A phenylalanine in a surface loop, flanked by proline, histidine and arginine, offers an aromatic landmark on this target, an AraC-type arabinose-binding/dimerisation domain-containing protein from Nitrososphaerota. The binder is a helical minibinder of 72 residues. All structures and binding effects here are computed rather than measured, so they may be mistaken.

Target: MKRYQKFIKKGVNESLSKVPFHRKAPIKRLSMLSKKLIPKSSTHIAVHFVNSKKKIPGYSVLHKHDHDEINLILSERGKITYEIQLEDEVYKVTSPSTVFIPKGVRHKARVISGKGIFVCIIDPSLPCIQ

Starting design: MSARERRIRAMLRQVERKKMALYDRGQELQAQMKANAGDAALVARLKAQFEEAIRQWNVYADIEDYLESLLQ

A model of the two together, with the target as the first chain:
Amino acid sequence: MKRYQKFIKKGVNESLSKVPFHRKAPIKRLSMLSKKLIPKSSTHIAVHFVNSKKKIPGYSVLHKHDHDEINLILSERGKITYEIQLEDEVYKVTSPSTVFIPKGVRHKARVISGKGIFVCIIDPSLPCIQ
Amino acid sequence: MSARERRIRAMLRQVERKKMALYDRGQELQAQMKANAGDAALVARLKAQFEEAIRQWNVYADIEDYLESLLQ
């Protein structure tokens, strides 16, 4: 086996219903990076393929955690728009966009129109040396 | 907005508060499991409480779906 093969992994289909405190939704979700896939990594990355023409229920709740989170809101053709709630503030965010959510900030994301990709990145809130 | 719609939206706000509290409880339980990783009996008990919090959260999520259907 090549020396670095252990760092190259296929993404894994993982339903939202298998995520604690999440509901099933008609979106394709890939777990692209986690300690399960690459134990050396402290970063978690999931990718959602989203089409708002499908009825997508509220699958989460306003929540917080002790890690920074980054949401990338992307579309190859056209636009995708999300409603992003940060504490008591609500934003309409259209692709291409980045949302940086500091640890401890309550947040919730909901697609409102379009078709595209939502990338969730959860990275430990550590000094730049990590 | 009608009085009926106002009452349903008030119930939805209560349901969301319950779901948020259960999520926070789940986070606390996960932190306790990590802090006590060397005590297998305690971790097992904490995990059972974590799974119960998820079950209760899903009950409130079902209630939320029903209430939202009344506003269609």

Each mutant alters the binder and is compared with the working design, the best so far, which is replaced only by an improvement.

## Mutant 1: Trp57Phe

Trp57, in the binder's second helix, lies against target Phe21, His22, Arg23, Ser60 and Val61. With Trp57Phe in place, the target is predicted to be engaged less well than by the working design. Phenylalanine keeps only Phe21 and Val61, probably because its smaller ring cannot span both target loops as fully.

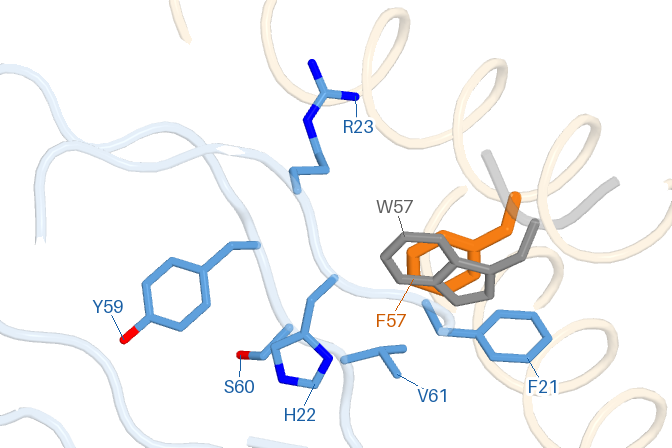
Trp57Phe by target Phe21, His22, Arg23 and Val61, with the old side chain gray, the new one orange and target residues blue. Throughout, dashed lines are the polar contacts of just the one model drawn; a bond that most other predictions lack is treated as absent in the text.

## Mutant 2: Ile54Val

Ile54, also in the second helix, rests on target Pro20 and Phe21. The modelled grip of the Ile54Val variant neither tightens nor loosens appreciably. Valine reaches the same partners, so the extra carbon seems dispensable. Isoleucine stays.

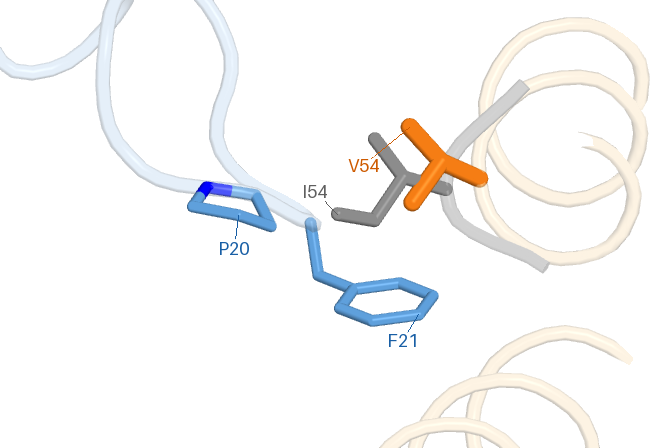
Ile54Val beside target Pro20 and Phe21.

## Mutant 3: Gln72Glu

Gln72 ends the binder and has no lasting target contact. Gln72Glu likely leaves complex formation about unaffected. Glutamate finds no steady partner either, which may explain why the added charge matters little. Glutamine stays.

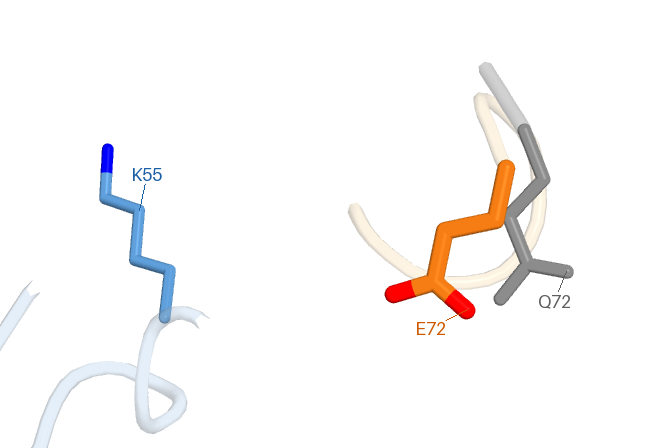
Gln72Glu with target Lys55.

## Mutant 4: Tyr23Thr, Ile54Leu

Tyr23, in the binder's first helix, touches target Phe21, Val61 and His63, while Ile54 meets Pro20 and Phe21. The binder bearing Tyr23Thr and Ile54Leu is predicted to engage the target far less tightly. No reliable binding arrangement emerges. Both changes reshape the surface facing Phe21, and either could be responsible.

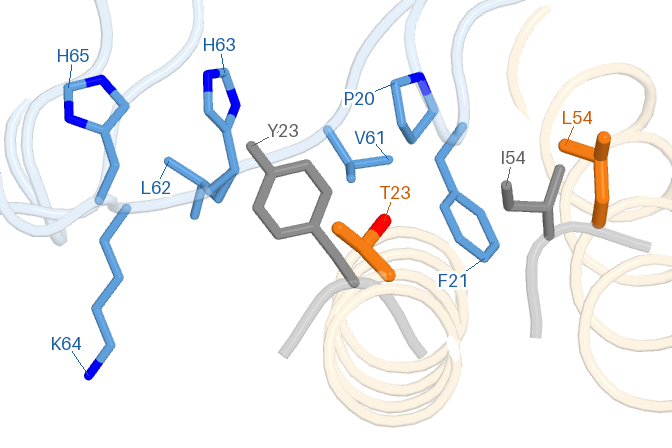
Tyr23Thr and Ile54Leu with target Pro20, Phe21, Val61 and His63.

## Mutant 5: Lys19Met, Asp24Glu, Gln27Gly, Ala61Leu

In the first helix, Lys19 leans on target Val61, Asp24 forms a salt bridge with Arg106, and Gln27 grazes Lys64 and His65. The binder's Ala61 touches target Arg23 and hydrogen-bonds to it through the backbone. With these changes, predicted engagement is far worse. The complex is too uncertain to read. Glycine may weaken the helix, or leucine may crowd Arg23, but neither is tested alone.

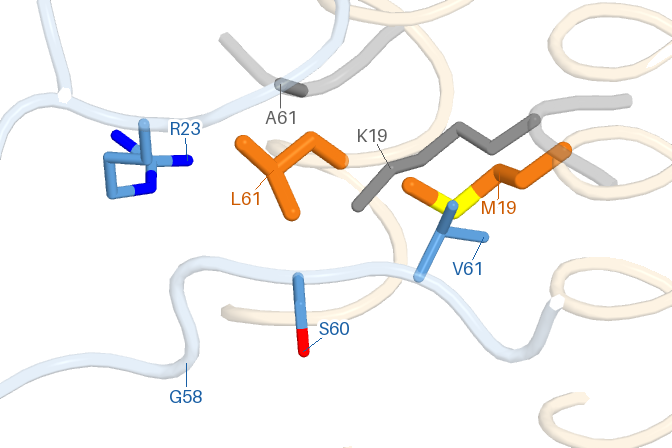
Ala61Leu and Lys19Met with target Arg23, Ser60 and Val61.

## Mutant 6: Glu16Asp, Ala53Arg

Glu16 in the first helix pairs with target Lys108, and Ala53 in the second sits against Phe21. This variant's predicted grip loosens. Its placement is uncertain. Aspartate might fall short of the lysine, or bulky, charged arginine might fit poorly beside the aromatic ring.

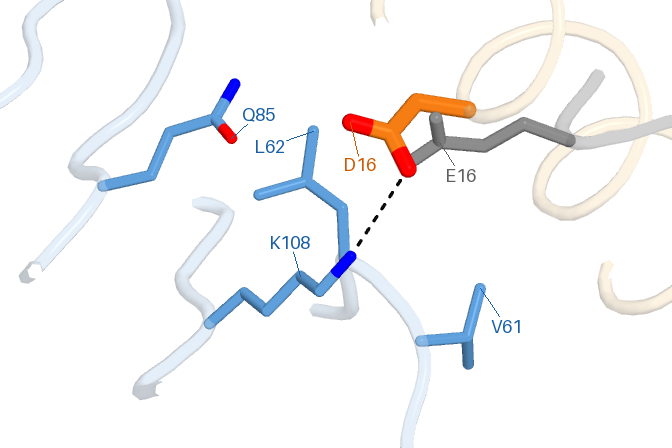
Glu16Asp with target Val61, Leu62 and Lys108.

## Mutant 7: Asp24Glu, Trp57Phe

Asp24 pairs with target Arg106, and Trp57 covers Phe21 through Arg23, Ser60 and Val61. Together, Asp24Glu and Trp57Phe likely disfavor complex formation. Glutamate preserves the salt bridge, although binder Met20 loses Arg106. Phe57 again keeps only Phe21 and Val61, which could suffice to explain the decline, as in mutant 1.

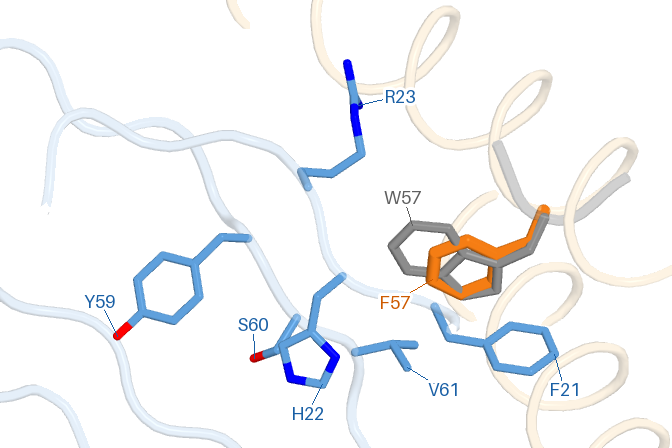
Trp57Phe with target Phe21, His22, Arg23 and Val61.

## Mutant 8: Asp62Glu

Asp62, in the binder's second helix, forms a salt bridge with target Arg23. The binder bearing Asp62Glu is expected to engage the target less tightly. Glutamate makes no stable contact. Its charge is the same, so the longer side chain presumably positions that charge less well.

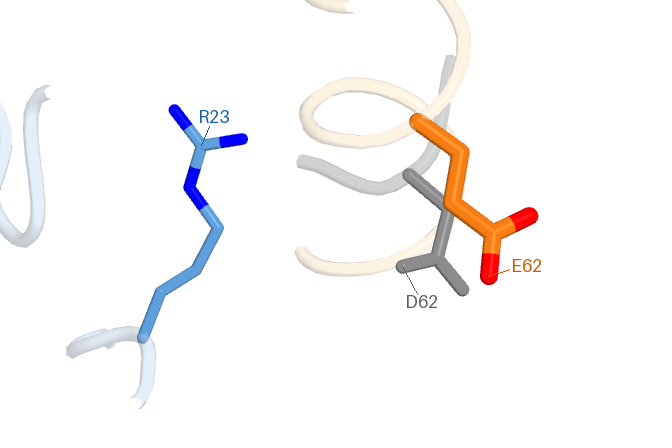
Asp62Glu beside target Arg23.

## Mutant 9: Tyr23Asn, Gln27Tyr, Gln30Ser, Lys34Arg

These positions run along one face of the first helix. Tyr23 touches target Phe21, Val61 and His63, Gln27 skims Lys64 and His65, and Gln30 and Lys34 lack steady partners. With all four changes, predicted engagement is far better, and this becomes the working design.

Asn23 retains the tyrosine's partners. Tyr27 lies against target His65, Leu126 and Ile129, Ser30 brushes Pro127 and Cys128, and Arg34 rests on Pro127. The gain plausibly comes from extending the interface onto the target's largely nonpolar C-terminal loop, though no single change can be credited.

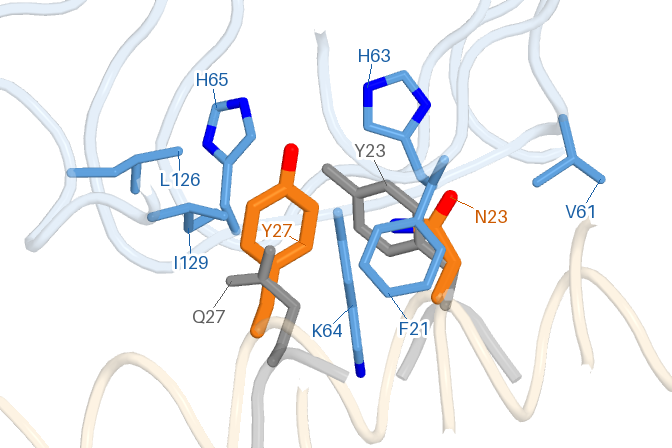
Tyr23Asn and Gln27Tyr with target Phe21, His63, His65, Leu126 and Ile129.

## Mutant 10: Leu22Ala, Asp24Glu, Ile54Leu, Asp62Glu

The binder's Leu22 lightly touches target Phe21, Ile54 meets Pro20 and Phe21, and Asp24 and Asp62 pair with Arg106 and Arg23, respectively. This variant's computed grip loosens greatly. No dependable complex is found. Asp62Glu was unfavorable alone, and disturbed packing around Phe21 may add to its cost.

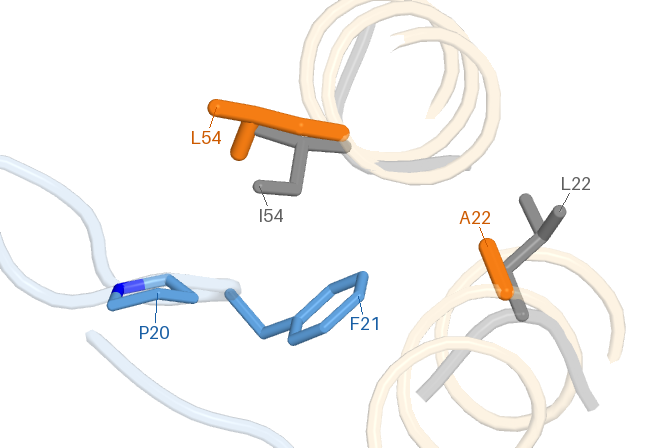
Ile54Leu and Leu22Ala, laid onto the earlier design's pose, with target Pro20 and Phe21.

## Mutant 11: Asp24Glu, Phe50Tyr

Asp24 pairs with target Arg106, while Phe50 in the second helix covers Pro20 and Phe21. Asp24Glu with Phe50Tyr likely disfavors complex formation strongly. Tyr50 keeps its partners, but Glu24 gives up the salt bridge and only grazes target Lys64, and binder Met20 loses Arg106. The lost pairing or a hydroxyl in nonpolar surroundings could be costly. Glu24 kept its bridge in mutant 7, so context seems to matter.

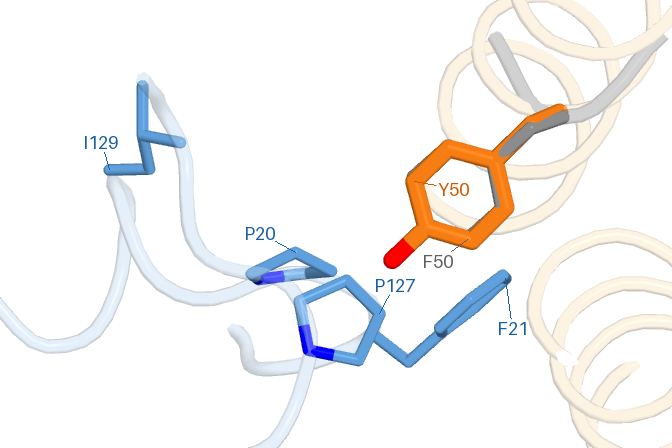
Phe50Tyr with target Pro20, Phe21, Pro127 and Ile129.

## Mutant 12: Lys19Tyr, Met20Gly

The binder's Lys19 touches target Val61, and Met20 lies across Val61, Leu62 and Arg106. The binder bearing Lys19Tyr and Met20Gly is predicted to engage the target far less tightly. It has no trustworthy docked position. Glycine removes a hydrophobic side chain and favors helices poorly, a plausible cause, although tyrosine may contribute.

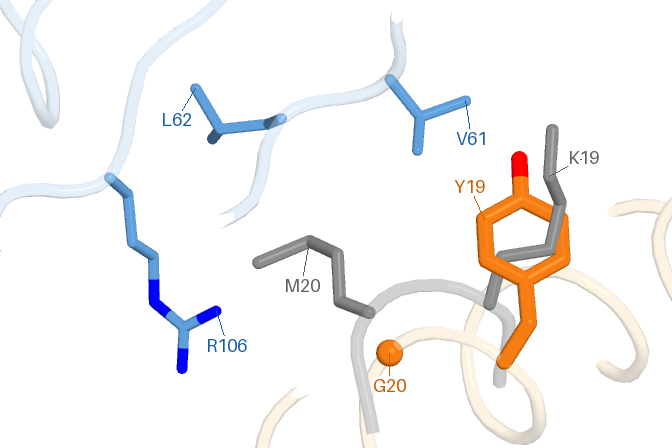
Met20Gly and Lys19Tyr with target Val61, Leu62 and Arg106.

## Mutant 13: Trp57Tyr

Trp57 now rests on target Phe21, His22 and Arg23. With Trp57Tyr in place, modelled engagement is far worse. No convincing placement results. Taken with Trp57Phe, this suggests that the site needs the broad indole of tryptophan, and that being aromatic is not enough.

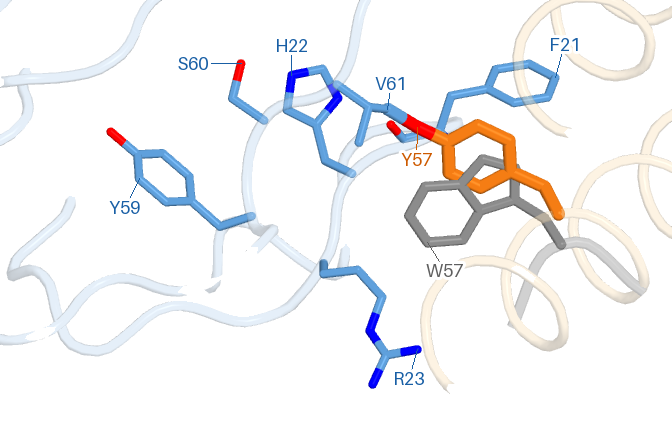
Trp57Tyr with target Phe21, His22 and Arg23.

## Mutant 14: Lys19Met

The binder's Lys19 lies against target Val61. The predicted grip of the Lys19Met variant tightens, and it becomes the working design. Methionine keeps the contact, and an uncharged chain probably suits valine better.

Elsewhere, binder Arg34 gains a hydrogen bond to the backbone of target Ser125, Glu64 replaces Asp62 in pairing with target Arg23, and Asn23 loses target Val61. Lys19Met was also in mutant 5, where its companions apparently masked any benefit.

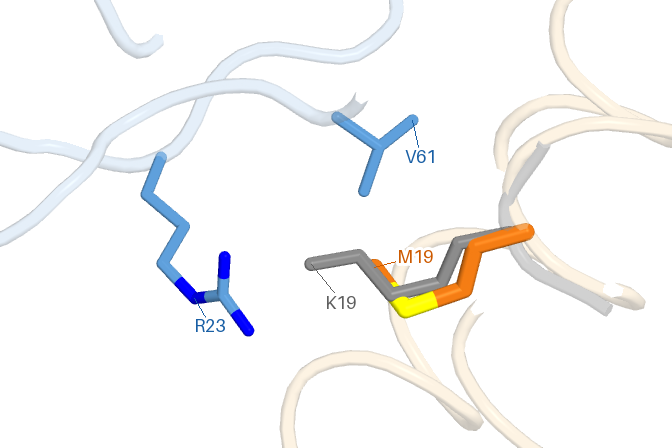
Lys19Met with target Arg23 and Val61.

## Mutant 15: Ile54Val

Ile54 still touches target Pro20 and Phe21. In this newer setting, Ile54Val likely leaves complex formation essentially unaffected. Valine keeps only Phe21, while binder Ala53 loses that ring and Trp57 gains target Val61. These shifts may offset each other. Isoleucine stays.

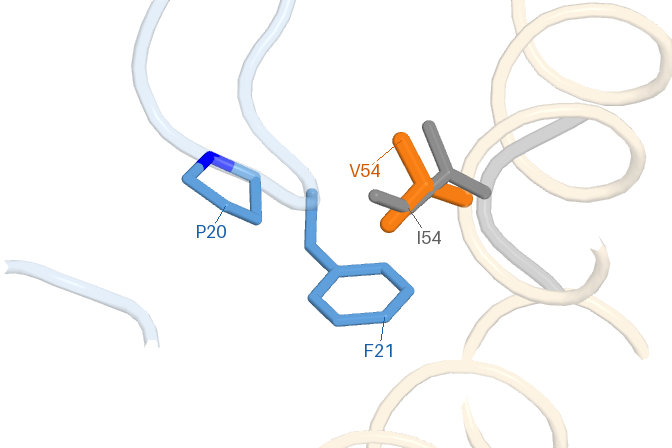
Ile54Val against target Pro20 and Phe21.

## Mutant 16: Asn23Pro

The binder's Asn23 sits against target Phe21. The binder bearing Asn23Pro is computed to engage the target far less tightly. Proline touches Phe21, Val61 and His63, and binder Asp24 and Arg34 gain target Lys64 and Asp66, respectively. However, Tyr27 and Ser30 lose target Cys128, and Met20 loses Arg106. Proline lacks the backbone hydrogen a helix needs, so distortion probably outweighs the added contacts.

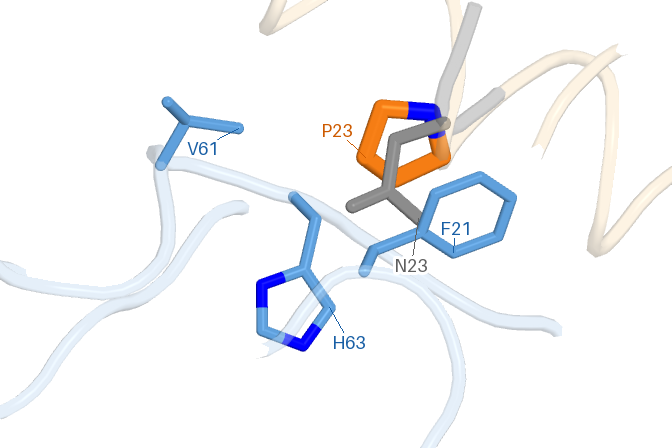
Asn23Pro with target Phe21, Val61 and His63.

## Mutant 17: Asn23Tyr, Ser30Gln, Arg34Lys, Ala53Ser

The binder's Asn23 and Ala53 touch target Phe21, Ser30 meets Pro127 and Cys128, and Arg34 rests on Pro127 while bonding to the Ser125 backbone. With these changes, predicted engagement is far worse.

Tyr23 touches Phe21 and His63, and Ser53 keeps Phe21, but Gln30 and Lys34 find no steady partners. Binder Tyr27 loses target Lys64 and Cys128, and Phe50 also loses Cys128. Three changes restore starting residues, suggesting that Tyr27 needs its neighbors to hold the C-terminal loop, although Ser53 clouds that reading.

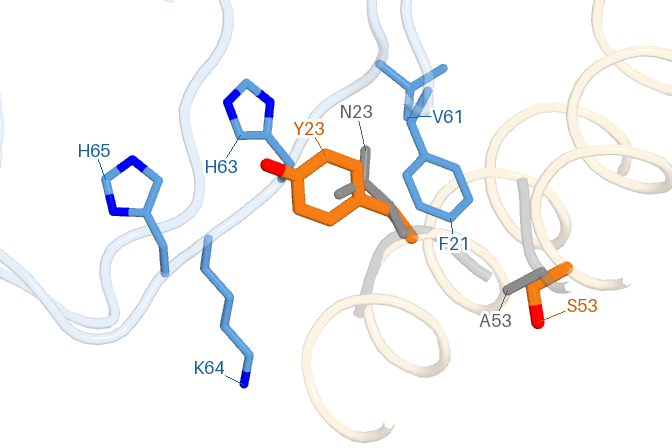
Asn23Tyr and Ala53Ser with target Phe21, Val61 and His63.

## Mutant 18: Leu12Met, Met20Ile

The binder's Leu12 has no persistent target contact, while Met20 touches Val61, Leu62 and Arg106. This variant's predicted grip tightens, and it becomes the working design. Met12 makes no steady contact, and Ile20 keeps Val61 and Leu62 but loses Arg106. A less flexible hydrophobic side chain may suit that patch, but the contacts do not explain the gain, and neither change is isolated.

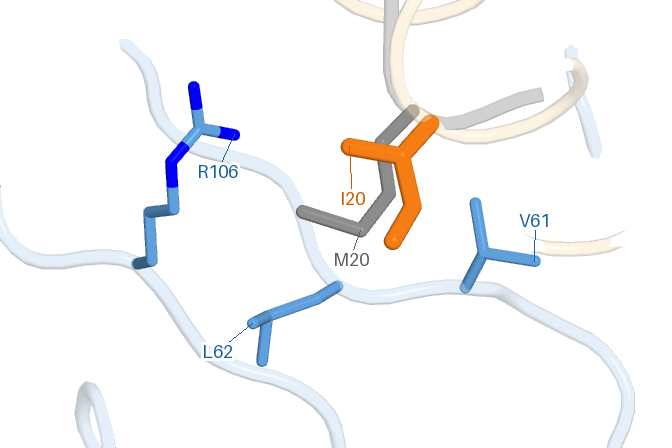
Met20Ile with target Val61, Leu62 and Arg106.

## What the target wants

The best design overall is mutant 18, which carries Leu12Met, Lys19Met, Met20Ile, Tyr23Asn, Gln27Tyr, Gln30Ser and Lys34Arg. It is predicted to bind far better than the start, with a confidently modelled interface.

Final design: MSARERRIRAMMRQVERKMIALNDRGYELSAQMRANAGDAALVARLKAQFEEAIRQWNVYADIEDYLESLLQ

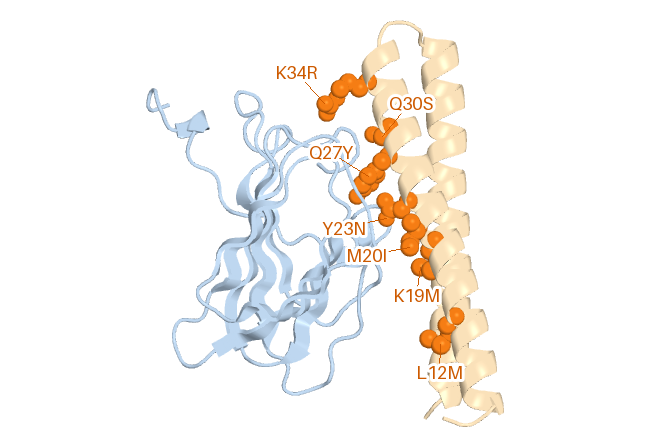
The final complex, with the target pale blue, the binder pale orange and side chains that differ from the start as orange spheres.

The predictions favor surrounding target Phe21 with the binder's Phe50, small Ala53, isoleucine or valine at 54, and especially Trp57, which also reaches His22 and Arg23. On the first helix, they favor hydrophobic Met19 and Ile20 against the target's Val61 and Leu62 patch. They also favor Asn23, Tyr27, Ser30 and Arg34 as a set. Asparagine adjoins Phe21, the tyrosine spans the target's His63 to His65 stretch and its C-terminal loop, and serine and arginine bond to the backbone at Cys128 and Ser125.

Acidic side chains complete the modelled interface: binder Glu16 pairs with target Lys108, Asp24 with Arg106, and Glu64 and Asp65 with Arg23. The predictions argue against smaller rings at binder position 57, proline at 23 and glutamate at 62. Glycine in the first helix, glutamate at 24, tyrosine at 50, arginine at 53 and leucine at 54 also warrant caution, though each appears only alongside other changes.